The starting design is a 116-residue nanobody against the protein component of ribonuclease P from Gammaproteobacteria.

Target sequence: MQDTRLNFSAAQRLKTPKQFQAVYQSKQWGGSAHFTYNVLATDIETAVLGVTVSKKVSKAAVHRNRIKRQMKEFYRLRQHQLTGAHVVITAKPSSLKATDEQRQASLTELWDKLMRWQRWQRKQQAKQPSSKSP

Starting binder: QVQLVESGGGLVQPGGRLRLSCAASGWTEDILLMQWYRQSPGTERELVAAIMMDDGATDYGDSVKGRFTISRDNAKTTVYLEMNSLKPEDTATYYCSAYDPGGQYWGRGTQVTVSS

Structure prediction before any mutation:
């Protein structure tokens, strides 16, 4: 893989509680069988992702890390489809017992809902024009 | 029913220390982020400290950095605030807050008074 457009660097990730709080305070969210999203519209084209996974089963640390990798890789391959947003994707406890295929299907469903949110958001921004003459 | 219960507040002398606890119960969703806020009469509520329940990443208000430490016990779904080098300016009602995917929840608060 030689195309840096598919890179998913640390600069593209939410890291601090303040960054996560800002996204949660938007109250824009959706869900699928095994995942939820929270999303904040931003003025900056580059999207930023936060990923969280339940810690309710400590013996599942290896499984939690596997789920986290699957979520990050899913996003990495689709990251150019999302612009002007900070998004947090959360794995529900049910994802721990789901198969890789079930998680992949659930992420796809979640992503489709997020893309519908993005189309709606862009329509709202178009109704509030930013191009006022100086 | 979801509930946040703060404890450990009280009266302490300047330079003293105090440890607050916030126990969370009744959640069916994962708690993602827990925080401490404080408010003095006539002021806006201000963030004191925050911790991500997943990886333990923390954040602090500028006025408490280096003096206060937030920590967690995920097995008990409890967060703590260790307060050192307390000043009269730290006098406030301290509130616990938690986020899950659906929203933000608040405790009833515990009073901390720093007075000589």
């Amino acid at each position: 893989m030689q195309d840096t457009r598919l890179n998913f660097s640390a600069a593209q990730r939410l890291k601090t509680p303040k960054q996560f709080q800002a996204v949660y305070q938007s109250k824009q969210w959706g869900g699928s069988a095994h995942f939820t999203y929270n999303v904040l519209a931003t003025d900056i084209e580059t999207a930023v992702l936060g990923v969280t996974v339940s810690k309710k089963v400590s013996k599942a640390a290896v499984h939690r890390n596997r789920i986290k990798r699957q979520m990050k890789e899913f996003y990495r391959l689709r990251q150019h489809q999302l612009t002007g947003a900070h998004v947090v994707i959360t794995a529900k406890p049910s994802s721990l017992k789901a198969t890789d295929e079930q998680r992949q299907a659930s992420l796809t469903e979640l992503w489709d809902k997020l893309m519908r949110w993005q189309r709606w958001q862009r329509k709202q921004q178009a109704k509030q024009p930013s191009s006022k003459s100086p | 029913q979801v509930q946040l219960v703060e404890s450990g507040g009280g009266l302490v002398q300047p330079g003293g220390r105090l440890r607050l606890s916030c126990a969370a119960s009744g959640w069916t969703e994962d708690i993602l982020l827990m925080q401490w806020y404080r408010q003095s009469p006539g002021t806006e509520r201000e963030l004191v400290a925050a911790i991500m329940m997943d990886d333990g990443a923390t954040d602090y208000g500028d006025s408490v950095k280096g003096r206060f430490t937030i920590s967690r016990d995920n097995a008990k779904t409890t967060v703590y605030l260790e307060m050192n080098s307390l000043k009269p300016e730290d006098t406030a009602t301290y509130y616990c807050s938690a986020y899950d995917p659906g929203g933000q929840y608040w405790g009833r608060g515990t009073q901390v008074t720093v007075s000589s």

Every complex here is a computed model, and every binding outcome is a prediction rather than a measurement. Residues are numbered sequentially along each chain, without an antibody numbering scheme.

The binder's Leu33, Gln35, Tyr37, Ala50, Met52 and Tyr99 sit against a target helix running from Pro17 to Gln25. Its Asp30 and Asp54 reach a basic patch, pairing with target Lys56 and Lys68 respectively. Each swap is made on the best design so far, called the template, and compared with it.

## Design 1: Ile51Val

Binder Ile51, in CDR2, only grazes target Pro17. Shortening it to valine leaves predicted affinity about the same, and the template keeps isoleucine. The variant has no reliable pose, but such a marginal contact probably leaves little to lose.

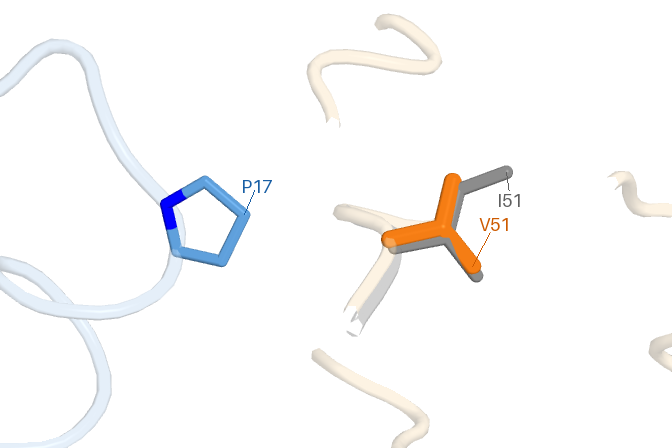
Ile51Val beside target Pro17, with the old side chain in gray, the new one in orange and the target in blue. These views use one predicted model apiece and draw its polar contacts as dashes; the description keeps to bonds found in a majority of the models.

## Design 2: Tyr99Gly

In CDR3, Tyr99 lies against target Gln21, Tyr24 and Gln25 and hydrogen-bonds to the glutamines. The glycine variant is predicted to bind worse, so tyrosine stays. Its contacts are uncertain, though removing the side chain presumably sacrifices packing and hydrogen bonding while loosening the loop.

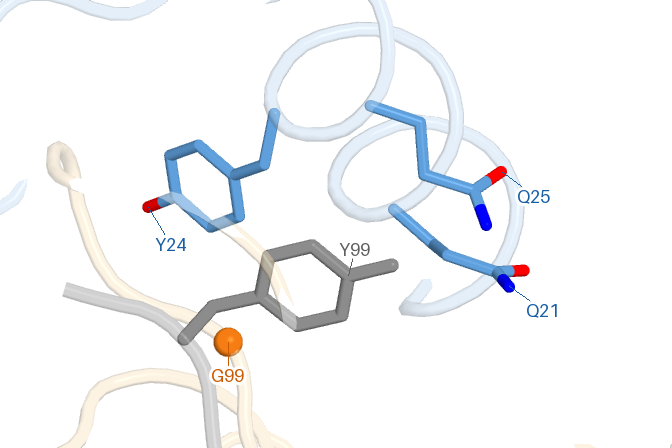
Tyr99Gly with target Gln21, Tyr24 and Gln25.

## Design 3: Asp54Arg

Asp54 of CDR2 touches target Thr52, hydrogen-bonds to the backbone of Val53 and forms a salt bridge with Lys68. With arginine, predicted affinity falls and the swap is dropped. The model cannot place this variant confidently, but a positive charge facing lysine is a likely penalty.

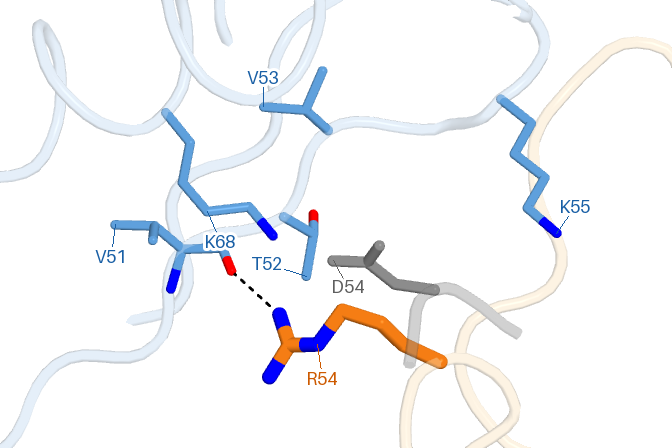
Asp54Arg among target Thr52, Val53, Lys55 and Lys68.

## Design 4: Leu33Tyr

Leu33 in CDR1 rests on the target helix at Pro17, Gln21 and Tyr24. Tyrosine is predicted to impair binding, leaving the template unchanged. No dependable pose emerges; the rigid ring may be too large for the space leucine fills.

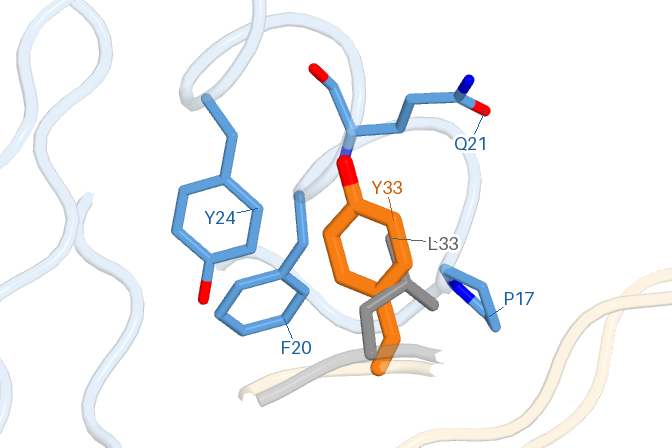
Leu33Tyr laid onto the template's pose, with target Pro17, Phe20, Gln21 and Tyr24.

## Design 5: Tyr99Phe

This swap keeps the ring of binder Tyr99 and removes the hydroxyl, its means of side-chain hydrogen bonding to target Gln21 and Gln25. The result is expected to be a weaker binder and is set aside. Although its placement is unclear, this and the glycine result suggest that the position needs the hydroxyl as well as bulk.

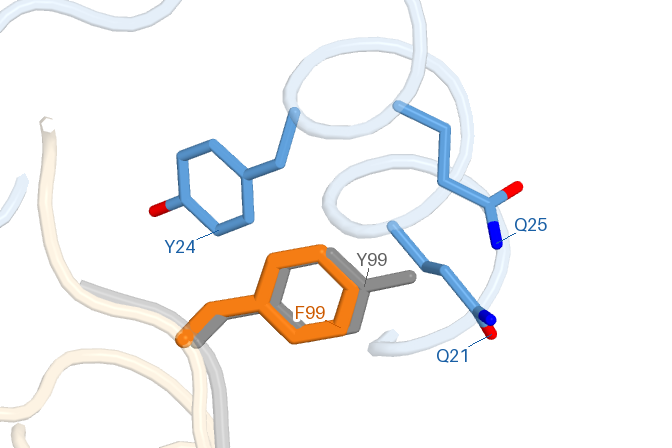
Tyr99Phe facing target Gln21, Tyr24 and Gln25.

## Design 6: Asp59Gln

Asp59, in CDR2, sits against target Pro17. Glutamine is predicted to be harmful, so aspartate remains. That contact alone does not explain the result, and the new pose is unresolved. Losing a negative charge near target Lys18 is one possibility.

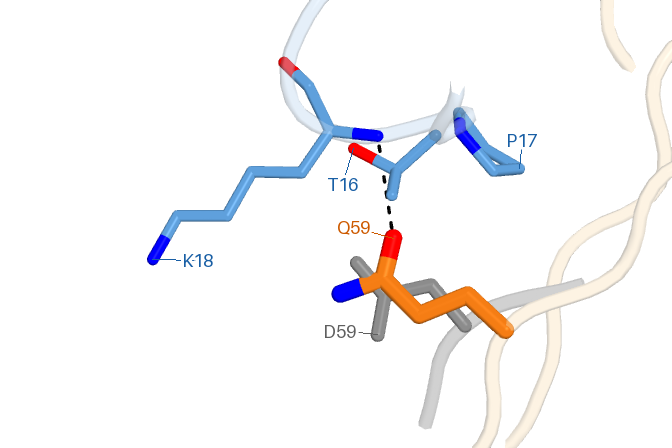
Asp59Gln near target Thr16, Pro17 and Lys18.

## Design 7: Leu33Val

Valine replaces the binder leucine that meets target Pro17, Gln21 and Tyr24. Predicted affinity falls, and leucine is retained. Without a trustworthy pose the reason is a guess, but valine may fall short of the helix where tyrosine would crowd it.

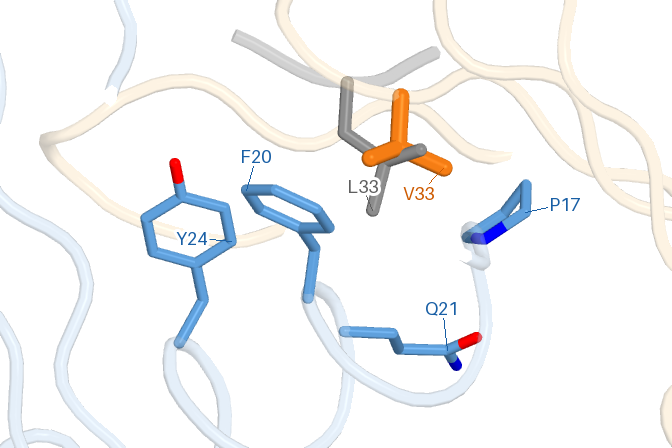
Leu33Val with target Pro17, Phe20, Gln21 and Tyr24.

## Design 8: Asp54Gln

Here a longer, neutral amide replaces binder Asp54, the partner of target Thr52, Val53 and Lys68. This design is predicted to bind worse and is not kept. Its contacts cannot be assigned, but since glutamine brings no positive charge, repulsion alone seems insufficient to explain this position. The salt bridge itself probably matters.

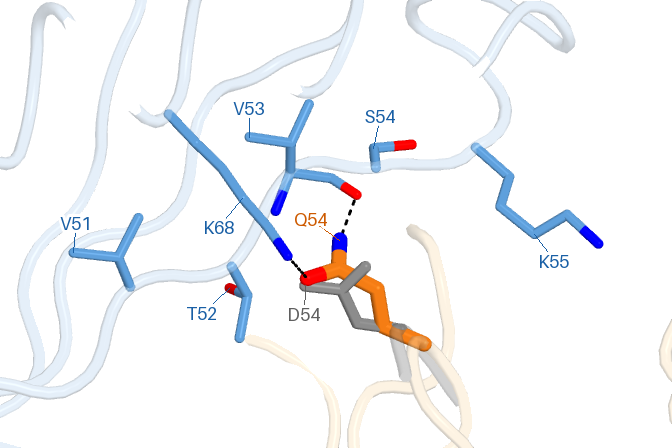
Asp54Gln beside target Thr52, Val53, Ser54 and Lys68.

## Design 9: Asp54Leu

Leucine roughly preserves the branched shape of binder Asp54, which lies against target Thr52 and bonds to Val53 and Lys68. The swap is predicted to impair binding, and the template stands. The pose is again uncertain. Shape apparently cannot substitute for a carboxylate at this polar site.

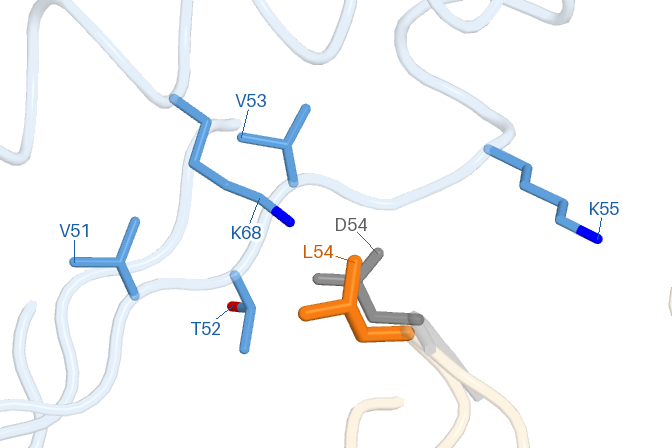
Asp54Leu with target Thr52, Val53, Lys55 and Lys68.

## Design 10: Gly102Arg

Gly102 in CDR3 makes no consistent contact with the target. With arginine there, predicted affinity rises, and this design becomes the template. Arg102 now lies against target Trp29. Arginine's long chain and flat, charged tip suit an aromatic face, so the gain plausibly comes from added packing, perhaps with a cation–π contribution.

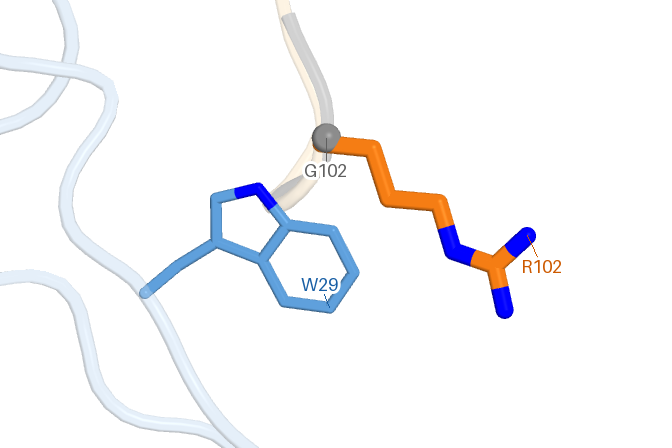
Gly102Arg next to target Trp29.

## Design 11: Asp54Leu with Arg102

In the new template, binder Asp54 still bonds to the target's Val53 backbone and pairs with Lys68. Swapping in leucine is predicted to be very harmful, so aspartate stays. No convincing pose is found, and the added CDR3 contact seems unable to compensate for removing the carboxylate.

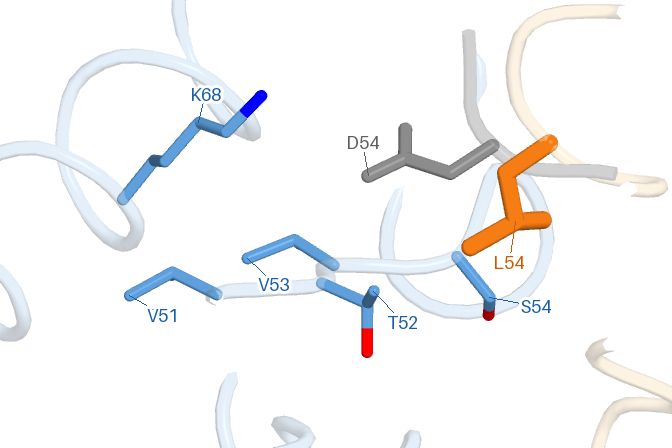
Asp54Leu in the Arg102 template, with target Thr52, Val53, Ser54 and Lys68.

## Design 12: Ala50Tyr

The methyl group of Ala50, in CDR2, meets target Pro17. The tyrosine variant is expected to be a much weaker binder and is discarded. Its geometry is undetermined, but where alanine already reaches the target, an aromatic ring probably forces the surfaces apart.

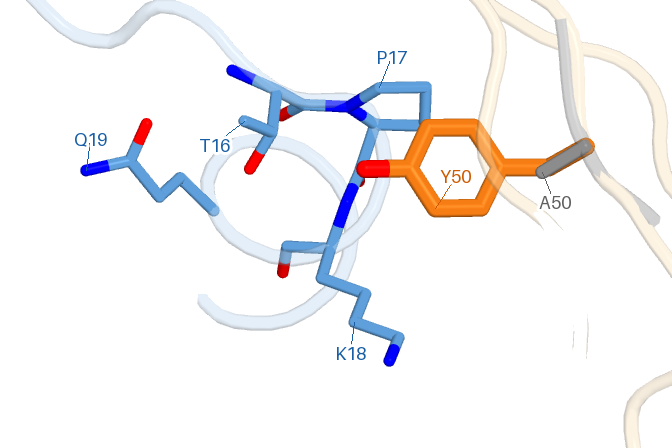
Ala50Tyr overlaid on the template's pose, with target Thr16, Pro17, Lys18 and Gln19.

## Design 13: Met52Leu

Met52 of CDR2 covers target Pro17 and Phe20. Leucine is predicted to improve binding and joins Arg102 in the template. It touches the same residues, while binder Asn74 loses contact with target Lys55, so the contacts do not explain the gain. Leucine may fill this hydrophobic spot with less flexibility to give up.

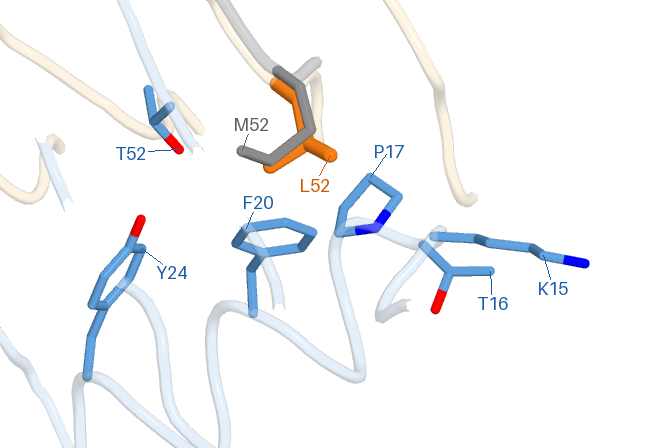
Met52Leu with target Pro17, Phe20, Tyr24 and Thr52.

## Design 14: Leu52Val

The binder's new Leu52, seated on target Pro17 and Phe20, is trimmed to valine. Predicted affinity falls sharply, so leucine is kept. Valine reaches the same partners, but binder Asp59 loses a hydrogen bond to the backbone of target Lys18. The shorter, beta-branched side chain may pack less snugly and shift CDR2.

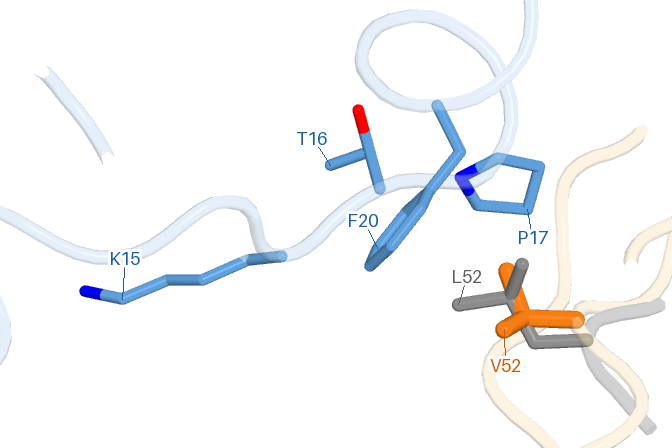
Leu52Val beside target Lys15, Thr16, Pro17 and Phe20.

## Design 15: Gln35Thr

Gln35, at the end of CDR1, hydrogen-bonds to target Gln21. With threonine the nanobody is predicted to bind worse, and the template keeps glutamine. Thr35 only brushes Gln21, which suggests that it is too short to maintain the bond despite being polar.

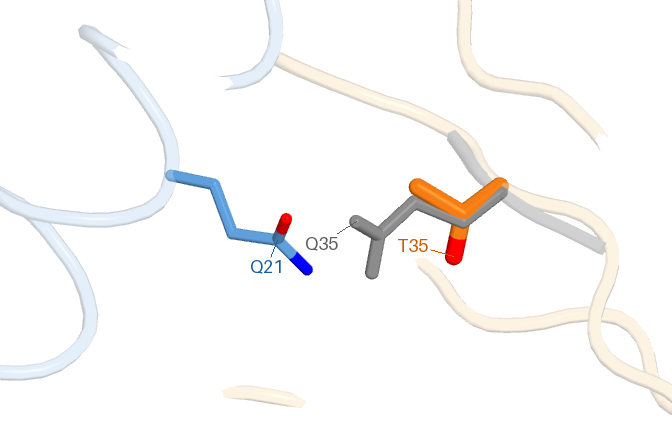
Gln35Thr opposite target Gln21.

## Design 16: Leu32Asn

Leu32 in CDR1 leans on target Tyr24. Asparagine is predicted to improve binding greatly and is carried forward. Asn32 sits against target Thr52 instead, and other contacts reorganize. Binder Glu29 gains a backbone hydrogen bond to target Ser54 and contact with Lys56, while binder Pro101 meets target Thr90.

In exchange, binder Trp27 loses its backbone hydrogen bond to target Lys56, and binder Asp30 no longer rests on target Ser54. The benefit may therefore come from reseating CDR1 more than from asparagine's own contact.

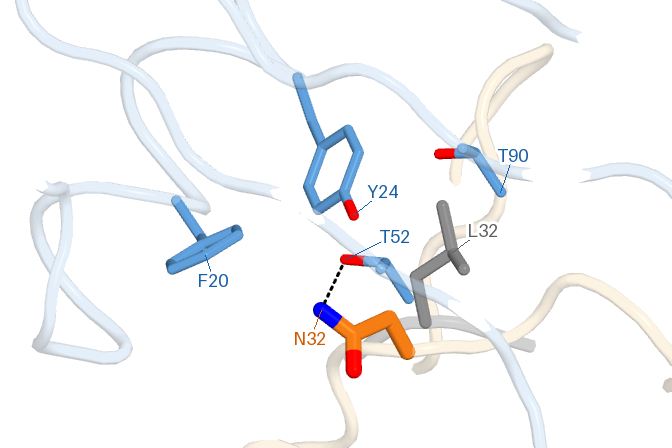
Leu32Asn among target Phe20, Tyr24, Thr52 and Thr90.

## The best design

Design 16 ranks highest. It combines Leu32Asn, Met52Leu and Gly102Arg, has a confidently modelled interface, and is predicted to bind far better than the start.

Final binder: QVQLVESGGGLVQPGGRLRLSCAASGWTEDINLMQWYRQSPGTERELVAAILMDDGATDYGDSVKGRFTISRDNAKTTVYLEMNSLKPEDTATYYCSAYDPRGQYWGRGTQVTVSS

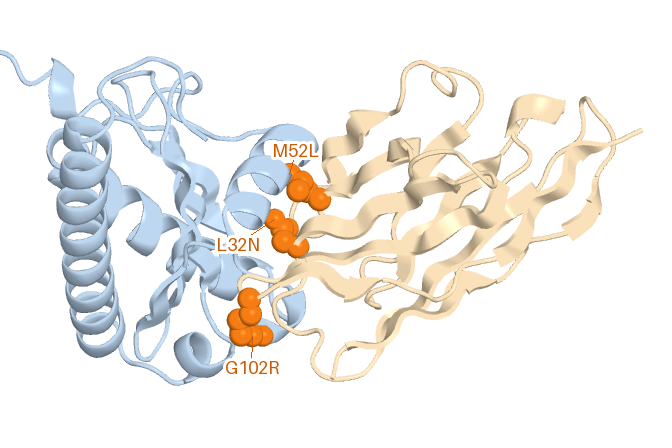
The whole final complex, with the target in pale blue, the binder in pale orange and the side chains from Leu32Asn, Met52Leu and Gly102Arg as orange spheres.

## What this target wants

Around target Pro17, Phe20 and Tyr24, the predictions favor closely sized hydrophobic side chains: alanine at binder position 50 and leucine at 33 and 52. Target Gln21 and Gln25 call for polar partners with enough reach. Binder Gln35 and Tyr99 supply these, along with framework Tyr37, which was not varied.

On the basic surfaces, the models prefer aspartate at binder position 54, paired with target Lys68, and at 59, bonded to the backbone of target Lys18. They also favor binder Arg102 against target Trp29, and binder Asn32 against target Thr52 with CDR1 settled along Ser54 and Lys56.

For predicted affinity, the things to avoid are bulky tyrosine at binder positions 33 and 50, short beta-branched residues at 33, 35 and 52, loss of the hydroxyl at 99, and loss of the negative charge at 54 or 59.